Mutating a nanobody against a four-helix bundle protein

The target was a four-helix bundle protein from Bacteroidota, or possibly one domain of it, and the binder was a nanobody (VHH). Nothing was tested at the bench: all the structures and changes in binding described here came from computation.

Target sequence: MAKLRDIKNEVNYLIYEVISDCNTFMSIHPDKKDKAVKLVEEAVKLRNNLIQKINHPTETSSKYFKDLRTDLINGADKIFEKLRKLIK

Starting design: QVKLEESGGGLVQAGGSLRLSCAASGSTDSILKTGWFRQAPGKEREFVADIGSTRGMTYYADSVKGRFTIYRDNYKNTVYLQMNSLKPEDTAVYYCNALNFEDFKDYWGQGTQVTVSS

The predicted pose of the binder on its target:
């Protein structure tokens, strides 16, 4: 129970950092707003997918939740890289 | 509650350098990102740079890109803004800002004056 609350906080924390970075980018580069909004949408989809898996686990093992944390980091890093490419 | 304390401002000749410091205290575990804004007399406050707490992604306003560098010392809970090749146009009060995840509020320091003489 406490572990599920902790992993949800980790998901929300990293995803909100991604969204905040997208918002900063849009304020700096309003001409590229549409592209950054699509990245916000990707972040929300990633967040919702992970939360659903946390709420409806197919296993109860620590490996299942470790894999979810890996998915979070990898998914967020992909969005950060797309945002980084927009900055160039 | 998050408290931010800026230091490092001052008077410098054009072409010179300054390093601003922003020390965070209080409930710092929830800080999502820390950054810098500046406000020159008669102008609106403008974004300068920020750095993310988790992945360390940095963002810069076009006017400072290549001249300013933002970085963090996690050991000291301090974010720095290295300002090189300073111009008179950089003259402003510089404010540290932190976005807190738990309440989604921006926290602000008191500001530090940077004056660049020609």
């Amino acid at each position: 129970m406490a572990k599920l609350r902790d992993i949800k906080n980790e998901v929300n924390y990293l995803i909100y950092e991604v969204i905040s970075d997208c918002n900063t980018f849009m304020s700096i580069h309003p001409d590229k707003k549409d592209k950054a909004v699509k990245l916000v949408e990707e972040a929300v989809k990633l967040r919702n997918n992970l939360i659903q898996k946390i709420n409806h686990p197919t296993e109860t093992s620590s490996k299942y939740f470790k894999d979810l944390r890996t998915d979070l980091i990898n998914g967020a890093d992909k969005i950060f890289e797309k945002l980084r490419k927009l900055i160039k | 509650q998050v408290k931010l304390e800026e230091s490092g401002g001052g008077l410098v000749q054009a072409g010179g350098s300054l390093r601003l410091s922003c020390a965070a205290s209080g409930s710092t575990d929830s800080i999502l990102k820390t950054g810098w804004f500046r406000q020159a007399p008669g102008k609106e406050r403008e974004f300068v740079a920020d750095i993310g707490s988790t992945r360390g992604m940095t963002y810069y306003a076009d006017s400072v890109k290549g001249r300013f560098t933002i970085y963090r010392d996690n050991y000291k809970n301090t974010v720095y803004l290295q300002m090189n090749s300073l111009k008179p146009e950089d003259t402003a009060v510089y404010y540290c800002n932190a976005l807190n995840f738990e309440d989604f509020k921006d926290y602000w320091g008191q500001g530090t004056q940077v004056t660049v003489s020609s």

Residues are numbered sequentially along each chain, without an antibody numbering scheme. The starting design lay against a largely helical surface, touching it with all three binding loops (CDRs). In CDR1, the backbone of Ile31 hydrogen-bonded to the target's Tyr13, and Leu32 rested on Tyr13, Tyr16 and Glu17. Lys33 formed hydrogen bonds to the target's Ser20 and Thr24 and a salt bridge to Asp21. The framework residue Phe47 leaned on the target's Thr24 and Ile28.

In CDR2, Asp50, Thr54 and Tyr59 hydrogen-bonded to the target's Thr24, Glu17 and Asp21, respectively. Arg55, Met57 and Tyr59 reached the stretch of target helix carrying Asp77, Phe80, Leu83, Arg84 and Ile87. From CDR3, Phe101 and Phe104 met the target around Tyr16.

Each round introduced mutations into the incumbent, the best design up to that point, and compared the variant with it.

Round 1. Arginine 55, in the binder's CDR2, was changed to glycine. The modelled interaction got much weaker, and the starting design remained the incumbent. Arg55 had lain against the target's Leu14 and Phe80 while forming a salt bridge with Asp77. Arginine suits such a spot because its long stem can cover nonpolar groups while its charged tip pairs with an acid. Glycine can do neither and also loosens the backbone, which may explain why the variant could not be placed reliably on the target.

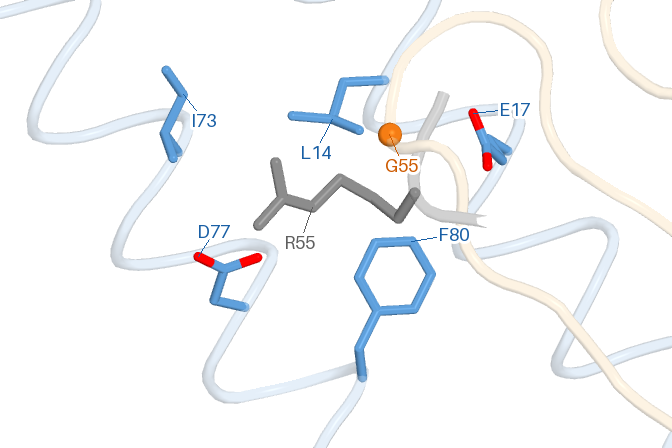
Arginine 55 to glycine, with the old side chain in gray, the new residue in orange and the target's Leu14, Glu17, Ile73, Asp77 and Phe80 in blue. These views use one predicted model apiece and draw its polar contacts as dashes; the discussion ignores those that don't recur across predictions.

Round 2. Phenylalanines 101 and 104 in CDR3 were both changed to asparagine. Predicted binding was essentially unchanged, and the incumbent stayed. Phe101 had covered the target's Asn12, Tyr13 and Tyr16, whereas Asn101 touched only Tyr16. Phe104 had also rested on Tyr16, but Asn104 made no lasting contact. Since small polar groups could replace both rings at little cost, this aromatic packing probably contributed less than its appearance suggested.

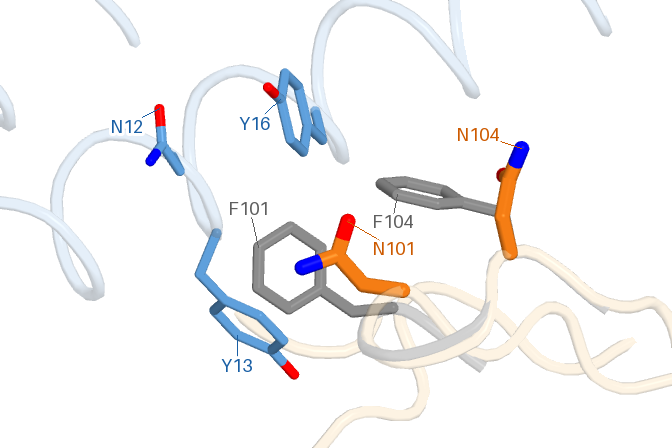
Phenylalanines 101 and 104 to asparagine, beside the target's Asn12, Tyr13 and Tyr16.

Round 3. Aspartate 50 in CDR2 became glycine. The variant was expected to be a much stronger binder and took over as the incumbent. Asp50 had hydrogen-bonded to the target's Thr24, while Gly50 had no stable contact. The binder's Lys33 also lost its salt bridge to Asp21 and its hydrogen bond to the Ser20 backbone. In exchange, the backbone of the binder's Ser53 gained a hydrogen bond to Glu17, and Met57 reached Leu83. A carboxylate is costly to bury, especially against a surface already carrying acids such as Glu17 and Asp21. Removing it may have relieved that cost and let CDR2 settle differently.

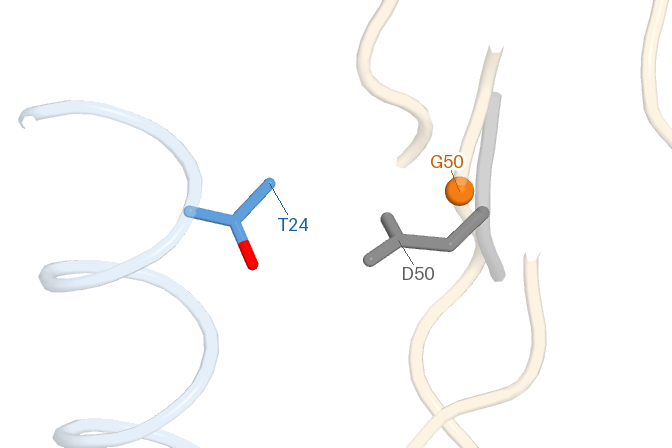
Aspartate 50 to glycine, with the target's Thr24.

Round 4. Lysine 33 in CDR1 was changed to glutamine, together with threonine 54 in CDR2 to leucine. The pair scored below the incumbent in the prediction and was dropped. Gln33 kept the lysine's hydrogen bond to the target's Thr24 and added one to Asp21, and the backbone of the binder's Asp29 gained one to Tyr13. Leu54 extended the threonine's packing on Tyr13 and Glu17 to Leu14. It kept the backbone hydrogen bond to Glu17 but lost the one made by the side chain. Giving up either that hydroxyl or the lysine's positive charge could have hurt on this acidic surface, and the round could not separate the two.

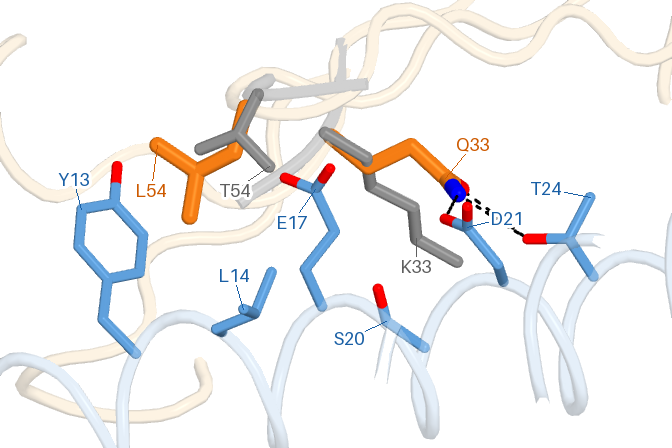
Lysine 33 to glutamine and threonine 54 to leucine, with the target's Tyr13, Leu14, Glu17, Ser20, Asp21 and Thr24.

Round 5. Threonine 54 alone was changed to tryptophan. This made the modelled interaction far weaker, so the threonine stayed. The large ring packed against the target's Leu14, Ala76, Asp77 and Phe80, abandoning the threonine's packing on Tyr13 and Glu17. The backbone hydrogen bond from position 54 to Glu17 survived, but the side-chain bond disappeared, as did the one from the neighboring Arg55 backbone. The binder's Lys33 picked up contact with Ser20. Both replacements for Thr54 had added nonpolar bulk and sacrificed a hydrogen bond to Glu17, suggesting that a small hydroxyl-bearing residue suited this position better.

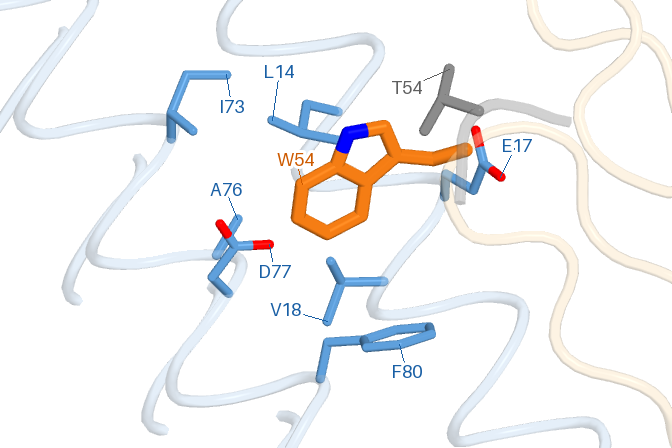
Threonine 54 to tryptophan, among target residues including Leu14, Glu17, Ala76, Asp77 and Phe80.

Round 6. Two CDR2 mutations came together, glycine 52 to glutamate and tyrosine 59 to tryptophan. The variant was predicted to be a much weaker binder and was discarded. No dependable binding arrangement emerged, so only the old contacts offered clues. Gly52 had just grazed the target's Glu17 and Asp21, where a glutamate would risk crowding and charge repulsion. Tyr59 had hydrogen-bonded to Asp21 and packed against Asp21, Thr24, Leu83 and Ile87, and tryptophan is wider and lacks its hydroxyl. Either mutation, or both, could have been responsible.

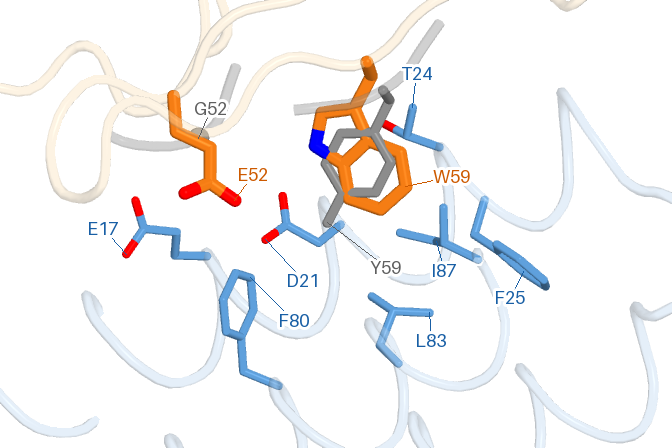
Glycine 52 to glutamate and tyrosine 59 to tryptophan, with target residues including Glu17, Asp21, Thr24, Leu83 and Ile87.

Round 7. Glycine 52 was changed to arginine. Its computed binding fell far below the incumbent's, and the glycine was retained. A positive charge might seem a natural partner for the target's Glu17 and Asp21, which Gly52 had brushed, yet the variant found no convincing position on the target. Variants with either charge here had now fared badly. That hinted at a lack of room, or at a loop shape that needed glycine's unusual backbone freedom.

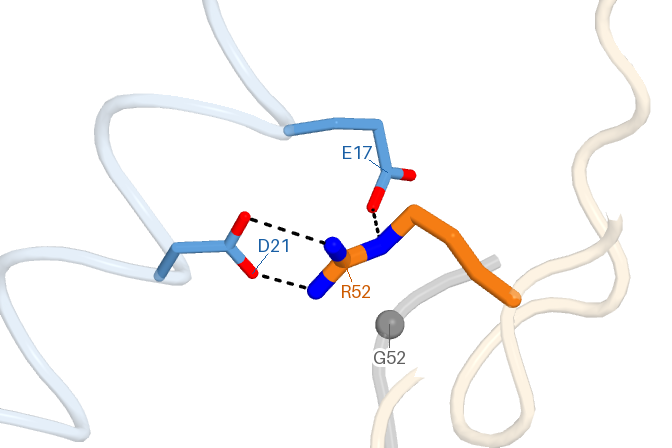
Glycine 52 to arginine, near the target's Glu17 and Asp21.

Round 8. Methionine 57 in CDR2 was replaced with isoleucine. The modelled interaction got stronger, and this design, which also carried Gly50, became the incumbent. Ile57 kept the methionine's packing on the target's Phe80 and Arg84 but no longer reached Leu83. Nearby, the backbone of the binder's Arg55 gained a hydrogen bond to Arg84, and Tyr59 gained contact with Phe25. Isoleucine is shorter and less flexible than methionine, so it may have preserved the hydrophobic contact while seating its neighbors better.

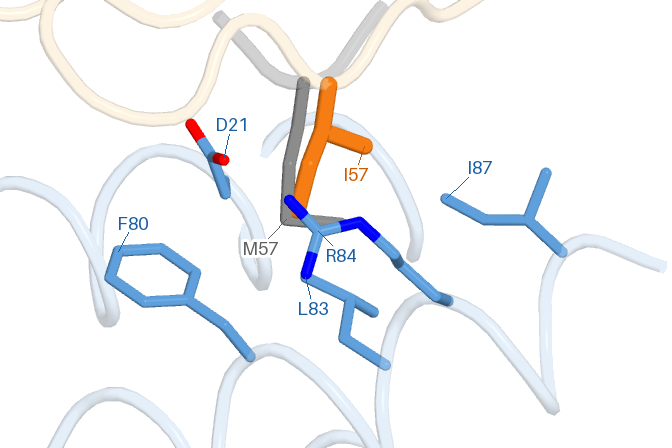
Methionine 57 to isoleucine, with the target's Asp21, Phe80, Leu83, Arg84 and Ile87.

Round 9. Isoleucine 31 in CDR1 was shortened to valine. A weaker binder was expected from this change, and it was not kept. Both residues made the same backbone hydrogen bond to the target's Tyr13, so the contacts did not explain the difference. The extra carbon of isoleucine may have helped support the loop itself.

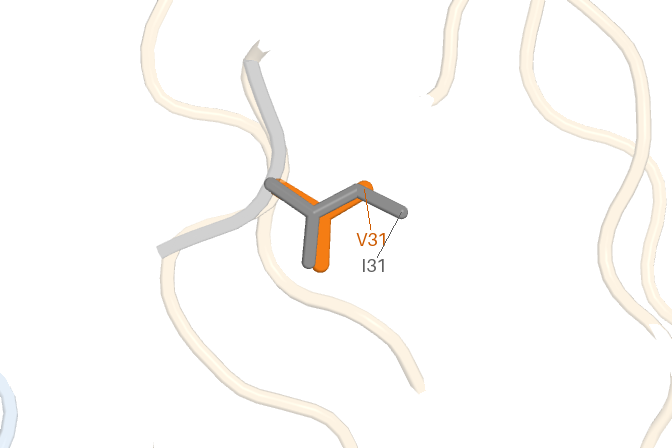
Isoleucine 31 to valine, with no target residue near enough to be drawn.

Round 10. Tyrosine 59 in CDR2 was changed to asparagine, and phenylalanine 101 in CDR3 to tryptophan. The prediction scored the variant far below the incumbent, which stayed in place. Tyr59 had hydrogen-bonded to the target's Asp21 and packed against Asp21, Thr24, Phe25, Ile28 and Ile87, whereas Asn59 touched only Thr24. Trp101 kept Tyr13 but lost Asn12 and Tyr16. Elsewhere, the binder's Lys33 regained its salt bridge to Asp21, and Thr54 lost its packing on Tyr13. Both mutated positions shed contacts, so this round alone could not assign the damage.

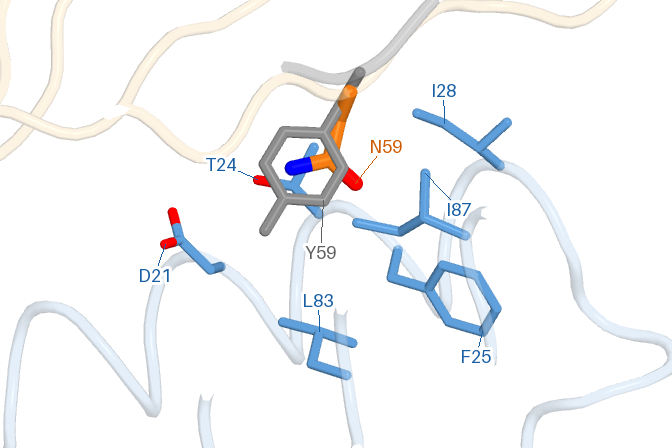
Tyrosine 59 to asparagine, with the target's Asp21, Thr24, Phe25, Ile28, Leu83 and Ile87.

Round 11. Serine 53 in CDR2 became histidine. The predicted interaction was much weaker, and the mutation was set aside. Ser53 had hydrogen-bonded to the target's Glu17 through its backbone, and the histidine variant could not be positioned with any certainty. Histidine could in principle make the same bond, so its larger ring may have kept this part of the loop from approaching closely enough.

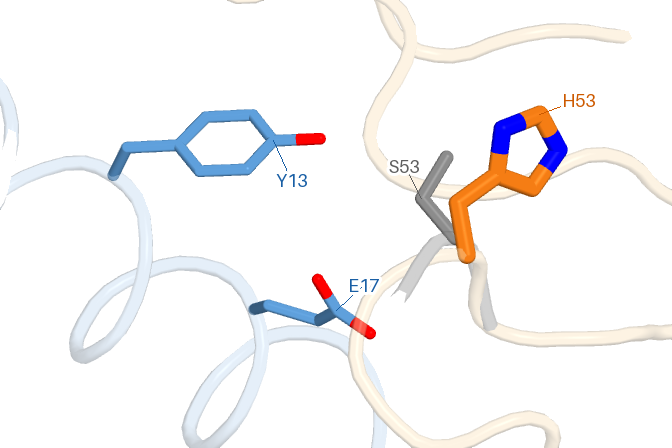
Serine 53 to histidine, overlaid on the earlier design's pose, with the target's Tyr13 and Glu17.

Round 12. Threonine 58 in CDR2 was changed to lysine. The variant scored about level with the incumbent in predicted binding and was not adopted. Old and new residues alike had only a glancing contact with the target's Ile87. Although it lay between Ile57 and Tyr59, this side chain probably pointed away from the interface, leaving room for extra length and charge.

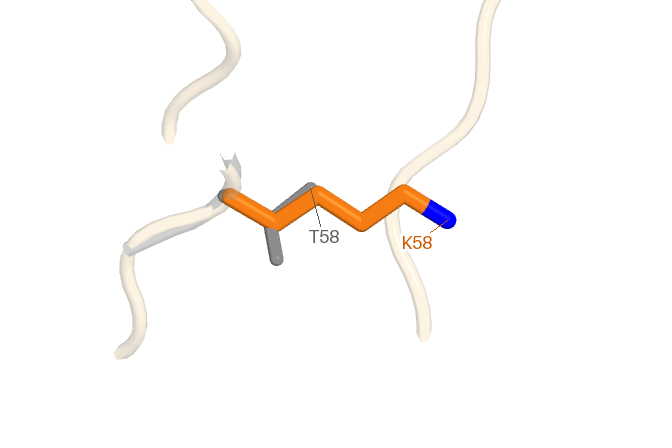
Threonine 58 to lysine, with no target residue within drawing range.

Round 13. The binder's threonine 28 in CDR1 was changed to valine, along with asparagine 100 in CDR3 to leucine. Together they made the modelled interaction stronger, and both joined Gly50 and Ile57 in the new incumbent. Neither position held a steady contact with the target before or after, leaving the gain unexplained by the interface. Swapping polar for nonpolar side chains might have steadied the loops, but neither mutation was tried alone.

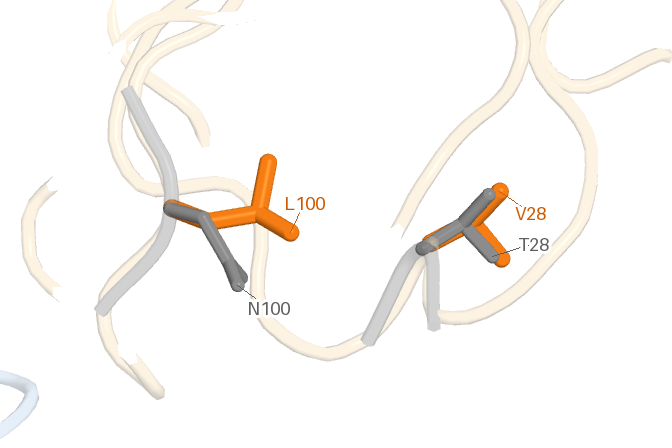
Threonine 28 to valine and asparagine 100 to leucine, with no target residues close enough to show.

Round 14. Tyrosine 59 to asparagine was tried by itself. The result was expected to be a far weaker binder, and the incumbent stood. Without the ring spanning the target's Thr24, Phe25, Ile28 and Ile87 and the hydroxyl reaching Asp21, no reliable complex was predicted. Asparagine can form hydrogen bonds, but it was probably too short and polar to fill this site. This mutation could therefore have accounted for much of the loss in round 10.

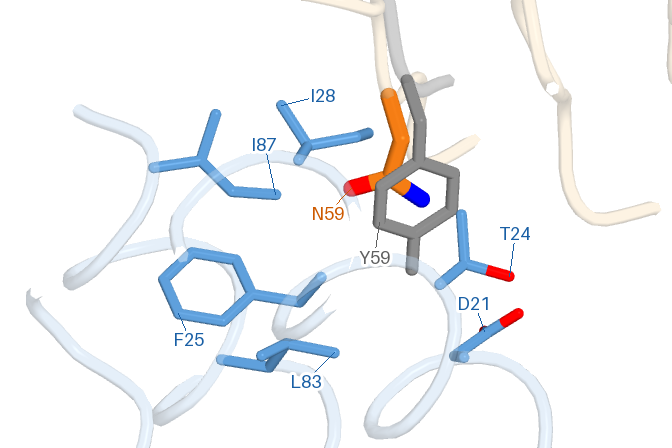
Tyrosine 59 to asparagine as a single mutation, beside the target's Asp21, Thr24, Phe25, Ile28, Leu83 and Ile87.

Round 15. Tyrosine 59 was changed to valine. The modelled interaction got far weaker, so the tyrosine was kept. Again the variant had no trustworthy placement. Valine is nonpolar, but it has neither the reach to cover the target's Phe25, Ile28 and Ile87 nor a group that can bond to Asp21. Taken with the asparagine and tryptophan variants, this suggested that the site favored tyrosine's particular combination of ring size and hydroxyl.

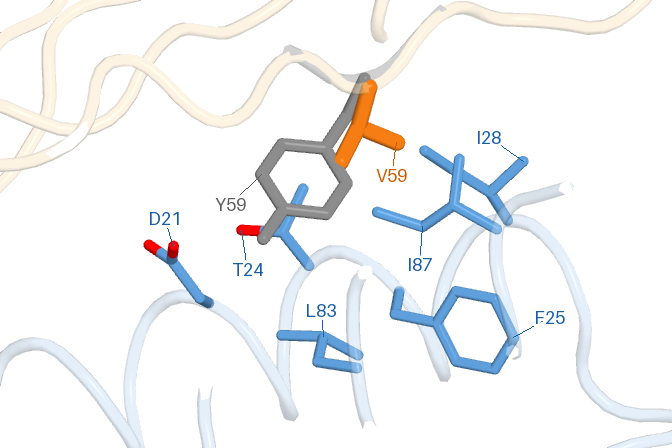
Tyrosine 59 to valine, superimposed on the earlier design's pose, with the target's Asp21, Thr24, Phe25, Ile28, Leu83 and Ile87.

Round 16. Phenylalanine 101 alone was changed to tryptophan. It scored below the incumbent in computed binding and was not carried forward. Trp101 kept the target's Tyr13 and Tyr16 but exchanged Asn12 for Asn9. Because asparagine had been tolerated here in round 2, alongside Asn104, the problem seemed more likely to be awkward bulk than the loss of any one contact.

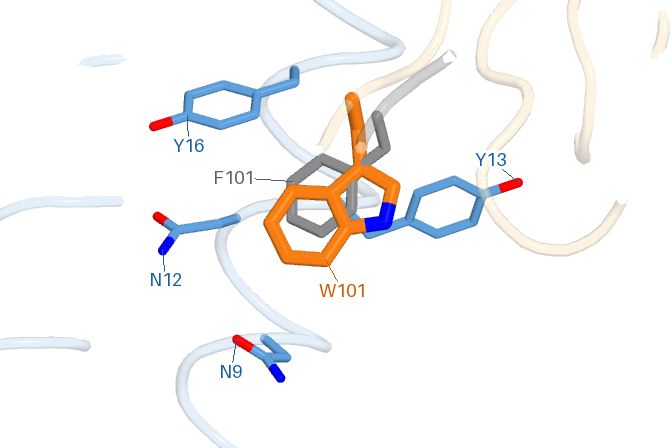
Phenylalanine 101 to tryptophan, with the target's Asn9, Asn12, Tyr13 and Tyr16.

The best design overall was the incumbent from round 13. It differed from the start by threonine 28 to valine, aspartate 50 to glycine, methionine 57 to isoleucine and asparagine 100 to leucine. It was predicted to be a much stronger binder than the starting design, and its interface was modelled with confidence.

Final design: QVKLEESGGGLVQAGGSLRLSCAASGSVDSILKTGWFRQAPGKEREFVAGIGSTRGITYYADSVKGRFTIYRDNYKNTVYLQMNSLKPEDTAVYYCNALLFEDFKDYWGQGTQVTVSS

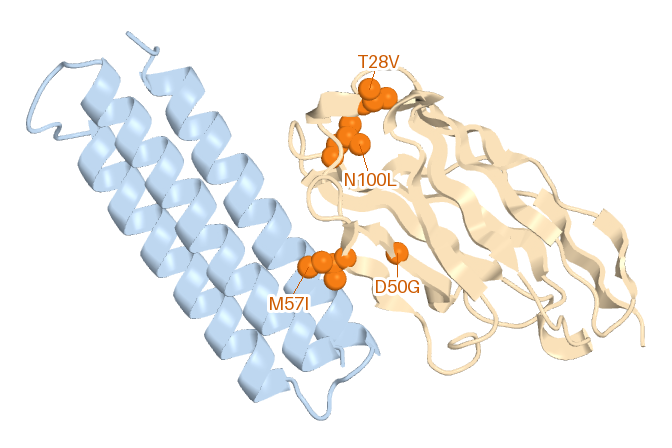
The whole final complex, with the target in pale blue, the binder in pale orange and the side chains that differ from the start as orange spheres.

For this target, the predictions favored an interface carried mainly by CDR2. They favored tyrosine at binder position 59, bonding to the target's Asp21 and covering Thr24, Phe25, Ile28 and Ile87. Arginine suited position 55, pairing with Asp77 and lying on Phe80, and a compact hydrophobic isoleucine suited position 57, against Phe80 and Arg84. Around the target's Glu17, they favored the binder's small Gly52, Ser53 and Thr54, with the serine and threonine supplying hydrogen bonds. Glycine was much preferred to aspartate at position 50, even at the price of a hydrogen bond.

Outside CDR2, the binder's Ile31, Leu32, Lys33 and Phe47 completed the modelled interface, and Val28 and Leu100 were favored as a pair without steady target contact. The CDR3 phenylalanines and position 58 appeared more forgiving. The predictions argued against an acid at binder position 50, bulky side chains at 52 to 54, stripping away the Arg55 side chain, shrinking Tyr59 or Ile31, and enlarging Phe101.